# Substitutions at the interface of an antibody Fv and a GNAT family N-acetyltransferase

The binder, an antibody Fv, covers a surface of a GNAT family N-acetyltransferase formed by two helical segments and their adjoining loops, where lysines and glycines lie among aliphatic and aromatic side chains. All structures and binding effects described here are computed rather than measured.

Target sequence: MAASYKTFVEIPSITDYLHLRKAAGLTPRSHEAAKRGLPNTVVSALIRNGENVVAMGRVIGDGLCYQIVDIAVLPEHQGRGLGKEIMSTLMDKLKEIATTEVYISLIADGDASFLYKKYGFKETAPVSIGMAMWIGQ

Starting Fv: VH: QVQLVQSGAEVKKPGASVKVSCKGSGYNITNYMTHWVRQAPGQRLEWIGEILASTDFERYNQKFKGRVTLTVDISASTAYMELSSLRSEDTAVYYCARSGRLDEDEEIWGQGTLVTVSS VL: DVVMTQSPLSLPVTPGEPASISCRSSQSLLDSIFGNFLNWYLQKPGQSPQLLIYGASNRASGVPDRFSGSGSGTDFTLKISRVEAEDVGVYYCMQSLHNPPTFGQGTKVEIK

Modelled complex:
């Protein structure tokens, strides 16, 4: 019914992570992959509506390079500013932990990609292009 | 408290340039988006561009391609909009407005600067 | 440019009664992560514009709760539940997803 959103700085549970990806239409991930990968999260933000996790975003990396990944908002909660709240939370935390000479990247989708420029991201094209592949069975 | 004070009215001839200032007080201009909007007499509002000094972000309306430049002088806490190659249709009230890094719940507007372009 | 169409363009109202303004965009303003890029502004006579609603439905700081915004994608509505004398002026919707941001024609609200 009425939304009561609260933001948390914490890593999603495997169950919540898989659910958010599936519901947001992202490529499915296995329980085993999530169990292996999630503990290596540098910083993660969640938004809950009551007890339910309805949005997430994650930062991975090693102090030289960080990447923002897994930004997702449940369809029924889209259009309510949750993506901006996730991004702001992640960027604030990155500024706390990334003090000098770090490279932060992301893959931007859709018409709102210009918004990442307001956070200081710059397009790398045409000098560089994004490239990606899947490994595994 | 938070306040934007713009420079005074200007009268210009076609082909000249105008530089409108927008002095902000009560906040750190480095960390806030400054937007520029104009309104010709009896017309709707028209967006010109925006600038954020902390991230070197600028975005412009292509309609003004090559004629508009936005800058921020951090030490003077002042944003500037310069419009060159003025035409009579550039006659308008020019506004600056301050918002956060993203569109958000508070905007503070300057009082407006009338720029009249006449031969 | 994205065309923003407001209806009505003139809205005479009686104080204490509700008012409603429609805004339609020629392209969708909804981003699945960042929401709707639609704002509402009021420009009172002789004043600078002031932000009323951002993100289609969020009231700006200090804006009375008699103002509400709704809609998503291409169709948006601003409602005033009980119009007051200080609410007179021209209301504009604005989209900011597609460059350049563009405003509607304006809706002049006046006391009849």

Binder residues carry the label VH or VL, and unlabelled residues belong to the target. Numbering is sequential along each chain and follows no antibody scheme. Each mutant is built on and compared with the incumbent, the best design so far.

## CDR-L1 and CDR-H3 against the helices

The first mutant is VH L102I/VL F34L. VH Leu102 rests on Lys84, Lys118 and Tyr119, while VL Phe34 sits among Gly83, Lys84, Met87, Ala112, Leu115 and Tyr116. Incorporating the pair is predicted to reduce affinity sharply. No reliable pose emerges. Both replacements are hydrophobic, which suggests that shape matters at one or both sites.

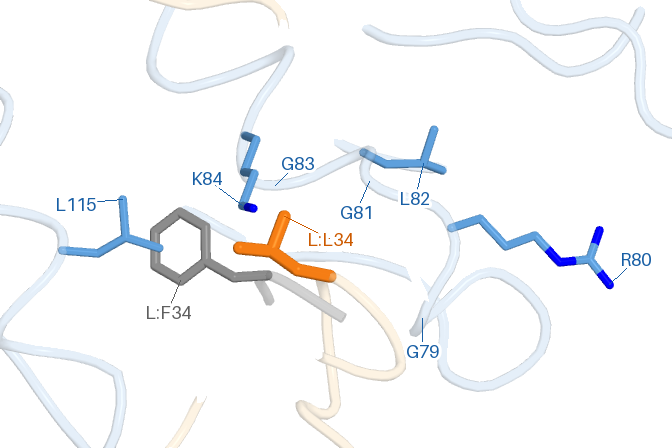
VL F34L laid onto the incumbent's pose near Gly83, Lys84 and Leu115, with the old side chain gray, the new one orange and target residues blue. Dashes in these pictures mark polar contacts in a single prediction; some don't hold up in repeat predictions, and the text doesn't count them.

VL F34H/G35A replaces the same phenylalanine and its neighbour, which grazes Gly79. Predicted binding, given these substitutions, drops steeply. The Fv cannot be placed with confidence; histidine may be too polar for the site, or the loop may need glycine's flexibility.

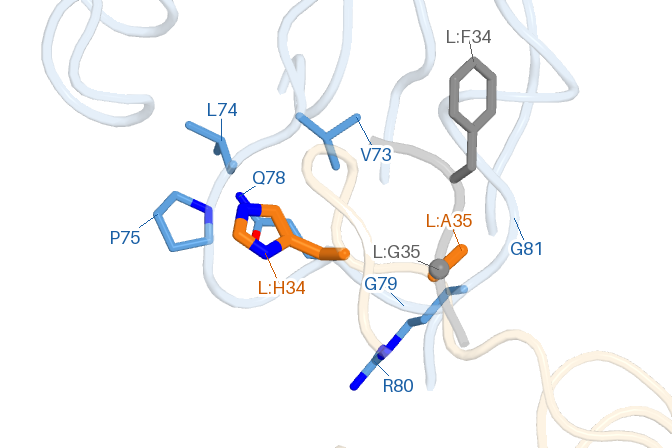
VL F34H/G35A laid onto the incumbent's pose near Gln78, Gly79 and Arg80.

## The VH loops around Lys118

VH M33L changes a CDR-H1 methionine that lies against Lys118. Modelled binding goes up, and this mutant becomes the incumbent. The leucine only brushes Lys118, so no added contact explains the gain.

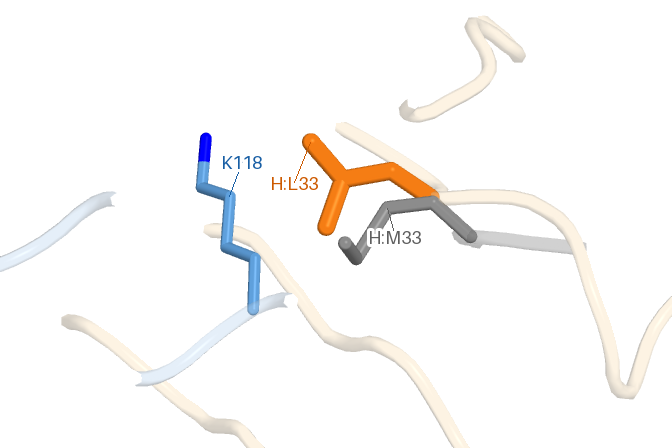
VH M33L beside Lys118.

VH E50R reverses the charge of a CDR-H2 glutamate that forms a salt bridge with Lys118. The computed verdict is a large loss. There is no dependable pose, but the likely cause is that an attraction to the lysine becomes a repulsion.

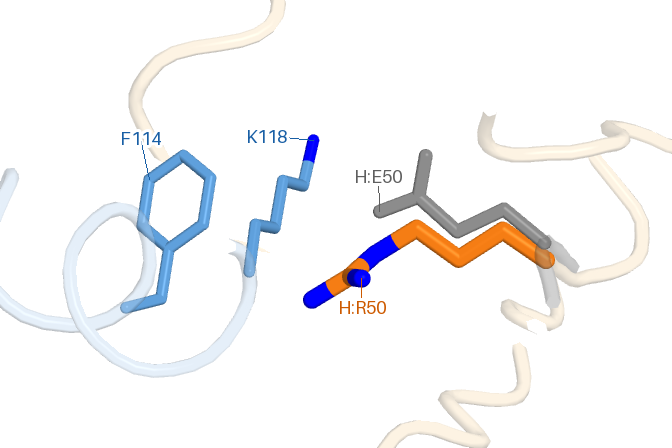
VH E50R laid onto the incumbent's pose near Phe114 and Lys118.

VH R101E reverses a charge in CDR-H3, where the arginine leans on Lys118. When it is introduced, the predicted complex is about as tight as before, and the incumbent stays. The glutamate scarcely reaches Lys118 and forms no salt bridge, which may be why its complementary charge brings no benefit.

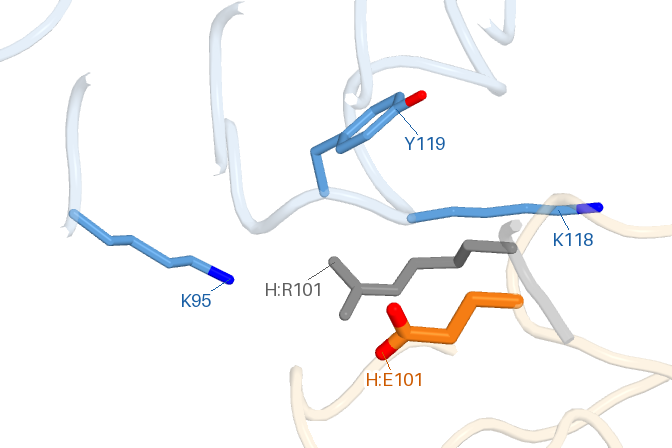
VH R101E with Lys95, Lys118 and Tyr119.

## CDR-L1 and the target loops

VL F34I/G35Q alters the phenylalanine between the helices and the glycine that now skims Gln78 and Gly79. Incorporating both is expected to reduce affinity greatly. No trustworthy pose results. Isoleucine may fill the ring's space poorly, or glutamine may crowd the target loop.

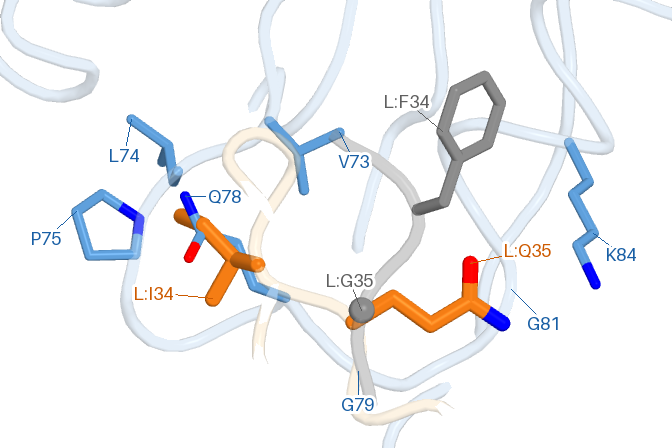
VL F34I/G35Q laid onto the incumbent's pose near Gln78, Gly79 and Lys84.

VH R101L/VL I33L replaces side chains that touch Lys118 and Ile71, respectively. Computed binding stays about level, and neither substitution is kept. VH Leu101 still meets Lys118, and VL Leu33 touches Ala72 as well as Ile71, so the packing appears roughly equivalent.

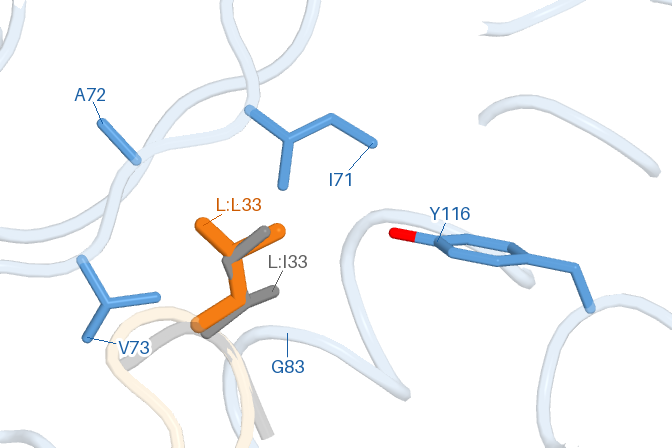
VL I33L with Ile71, Ala72 and Val73.

## CDR-H2 and its neighbouring loops

In VH L52Q/T55I/E104D, the original leucine contacts Lys118, the threonine contacts Gly120, and the glutamate forms a salt bridge with Lys84. Predicted binding goes down a long way. Without a reliable pose, lost nonpolar packing, a lost hydroxyl and a shorter acidic side chain all remain possible causes.

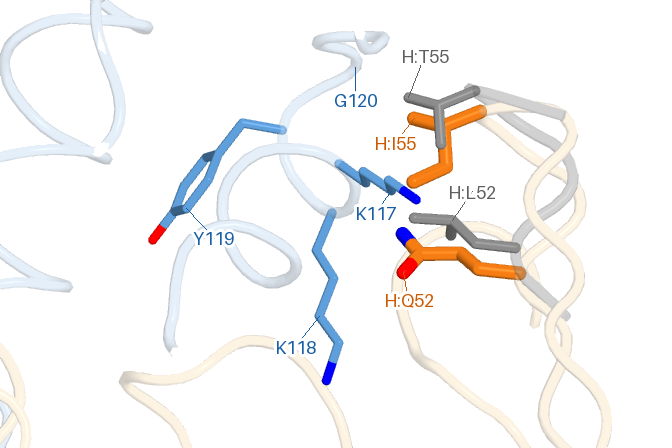
VH L52Q/T55I with Lys117, Lys118, Tyr119 and Gly120.

VH T55S/VL G35R trims the threonine beside Gly120 and enlarges the glycine beside Gln78 and Gly79. The predicted verdict is a heavy loss. The pose is uncertain. Arginine in place of glycine is the more drastic change, but its effect is not isolated.

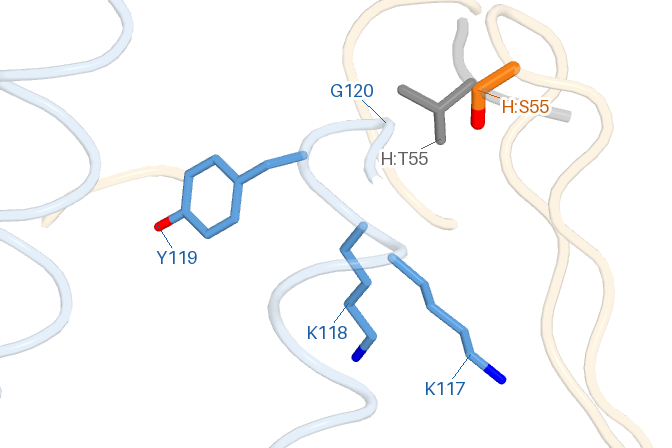
VH T55S laid onto the incumbent's pose near Lys118 and Gly120.

VH L33A/R101F changes two neighbours of Lys118: the leucine that brushes it and the arginine that leans on it. When the pair is introduced, the modelled complex is tighter, and both substitutions are carried forward. VH Ala33 makes no persistent contact, whereas VH Phe101 lies against Lys118 and Tyr119. The ring may supply packing that glutamate and leucine do not, although the smaller residue at VH position 33 could also contribute.

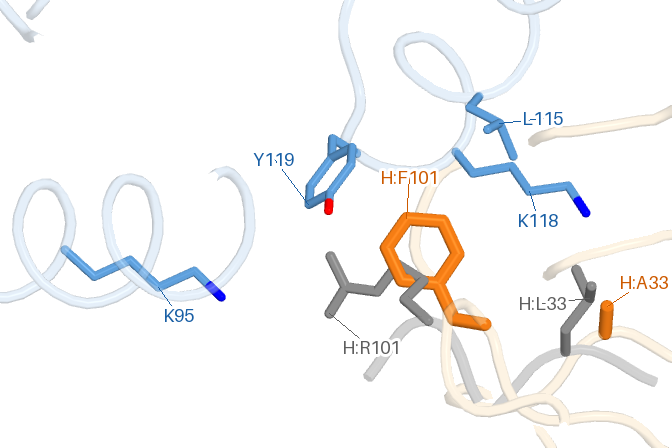
VH L33A/R101F with Leu115, Lys118 and Tyr119.

## The aromatic contacts of CDR-L1 and CDR-H2

VL S32G/F34L replaces a serine that makes a backbone hydrogen bond with Gln78, along with the phenylalanine spanning both helices. Incorporating them is predicted to reduce affinity severely. No confident placement is found. Leucine at VL position 34 again accompanies a loss, consistent with a need for the ring, though glycine may also loosen the loop.

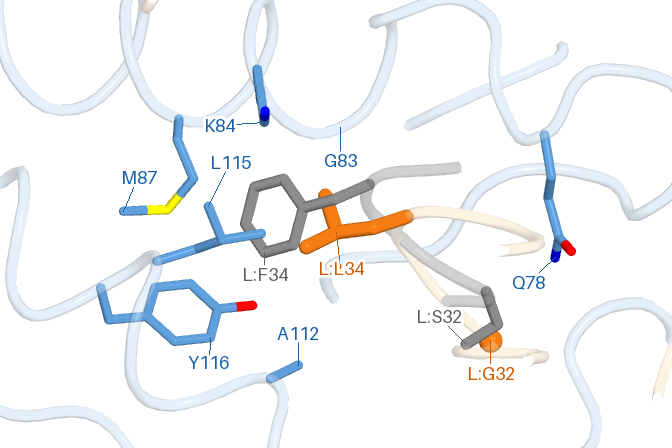
VL S32G/F34L with Gln78, Met87, Leu115 and Tyr116.

VH F57Q/R59L removes a ring lying on Lys117 and Lys118, and an arginine that touches Phe114 close to the like charge of Lys118. Modelled binding, given this pair, drops markedly. The new contacts cannot be assigned, but lost packing plausibly outweighs any relief of repulsion.

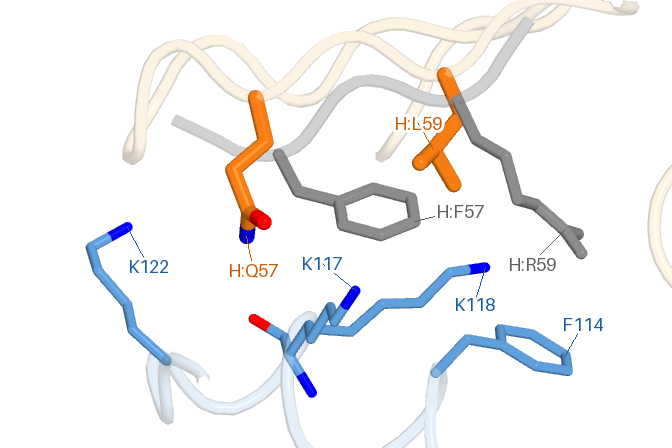
VH F57Q/R59L laid onto the incumbent's pose near Phe114, Lys117 and Lys118.

VH F57Y adds a hydroxyl to that ring over Lys117 and Lys118. Predicted binding essentially stays put, and the incumbent is retained. Tyrosine keeps both contacts, and VH Phe101 gains one with Lys84. Either ring seems able to cover the lysines' aliphatic stems.

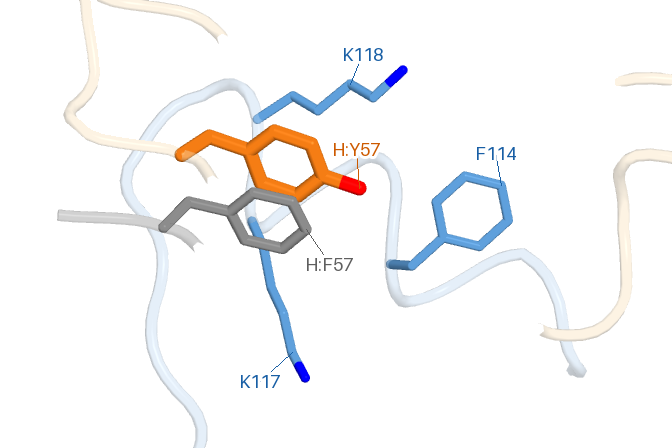
VH F57Y with Phe114, Lys117 and Lys118.

VH T55E/F57V/E104W replaces the same ring, the glutamate paired with Lys84, and a threonine that now hydrogen-bonds to the Lys118 backbone and touches Gly120. The computed verdict is a large loss. No credible pose remains, possibly because several polar and nonpolar contacts are disturbed together.

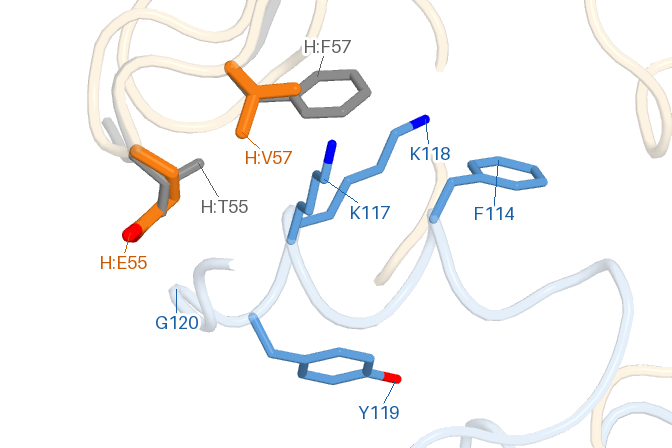
VH T55E/F57V with Lys117, Lys118 and Gly120.

VH A33D/VH E104P/VL F34Y changes an alanine with no lasting contact, the glutamate paired with Lys84, and the phenylalanine between the helices. When these are introduced, the predicted complex is tighter, and the mutant becomes the incumbent. VH Asp33 forms a salt bridge with Lys118, while VH Pro104 gives up the one with Lys84. VL Tyr34 hydrogen-bonds to Tyr116 and, backbone to backbone, to Gly79. It keeps the packing on Gly83, Ala112, Leu115 and Tyr116, but not on Lys84 or Met87. Elsewhere, VH Leu102 leaves Tyr119, and VL Ile33 loses its packing and backbone hydrogen bond with Gly83. The new polar bonds probably outweigh these losses, but no single substitution can be credited.

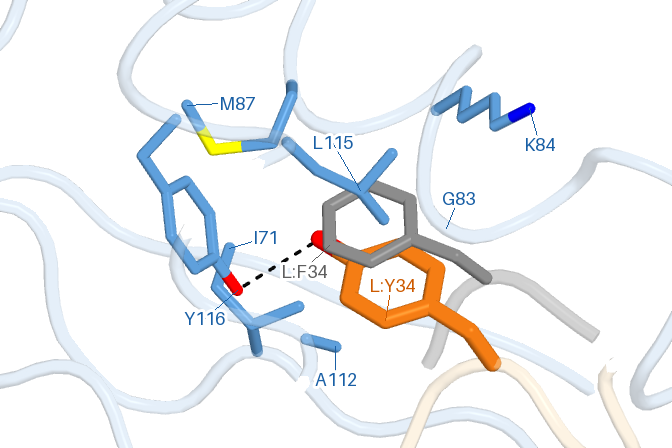
VL F34Y with Gly83, Ala112, Leu115 and Tyr116.

## CDR-L3 at Asp111 and Ala112

VL L97W enlarges a leucine that sits on Asp111 and Ala112. Incorporating it is expected to reduce affinity. Tryptophan keeps both contacts and reaches Phe114 and Leu115, but VL Asp31, VL Tyr34 and VL Phe37 all lose Ala112. The bulky ring appears to gain its contacts at its neighbours' expense.

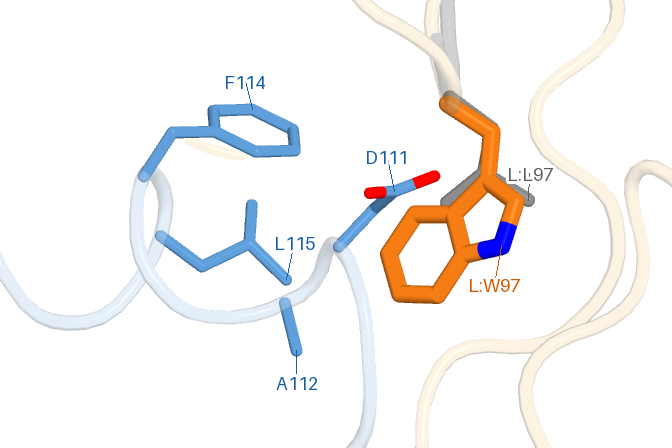
VL L97W with Asp111, Ala112, Phe114 and Leu115.

VH F101Q/VL L97N puts amides in place of the ring on Lys118 and Tyr119 and the leucine on Asp111 and Ala112. Predicted binding drops sharply. VH Gln101 holds no steady contact, VL Asn97 only grazes Asp111 and Phe114, and VL Asp31 loses Ala112. Lost hydrophobic packing at either or both sites is the likely cause.

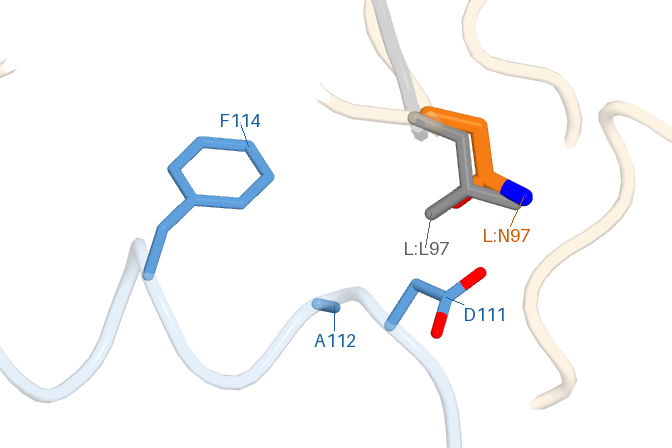
VL L97N with Asp111, Ala112 and Phe114.

## The whole interface

The best design of the series carries VH M33D/R101F/E104P and VL F34Y relative to the start. Its predicted binding is far better than that of the starting Fv, and its interface is modelled with moderate confidence.

Final Fv: VH: QVQLVQSGAEVKKPGASVKVSCKGSGYNITNYDTHWVRQAPGQRLEWIGEILASTDFERYNQKFKGRVTLTVDISASTAYMELSSLRSEDTAVYYCARSGFLDPDEEIWGQGTLVTVSS VL: DVVMTQSPLSLPVTPGEPASISCRSSQSLLDSIYGNFLNWYLQKPGQSPQLLIYGASNRASGVPDRFSGSGSGTDFTLKISRVEAEDVGVYYCMQSLHNPPTFGQGTKVEIK

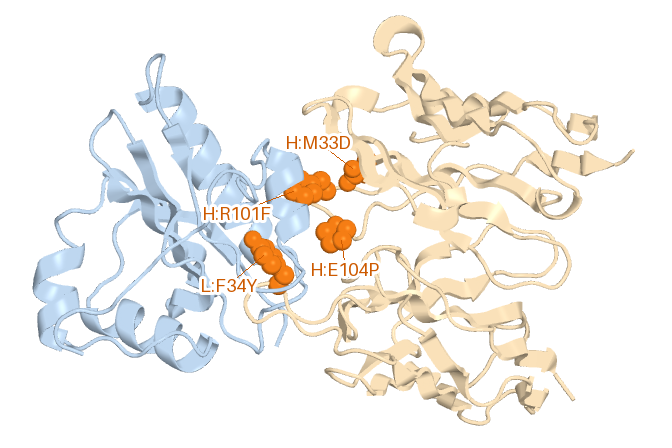
The final complex, with the target pale blue, the binder pale orange and side chains that differ from the start as orange spheres.

The predictions favor a binder that surrounds Lys118 with acidic and nonpolar groups. VH Asp33 and VH Glu50 pair with its charge, VH Leu52, VH Phe57 and VH Phe101 pack against it, and VH Thr55 hydrogen-bonds to its backbone. Tyrosine serves about equally at VH position 57. The salt bridge to Lys84 appears dispensable, at least alongside the other final substitutions.

On the VL side, the predictions favor tyrosine or phenylalanine at position 34, between the helices, and a medium-sized hydrophobic residue such as leucine at position 97. They disfavor arginine at VH position 50 and tryptophan at VL position 97. On the weaker evidence of combined substitutions, they also disfavor aliphatic residues or histidine at VL position 34, replacement of VL Gly35, loss of the ring at VH position 57, and amides at VH position 101 and VL position 97.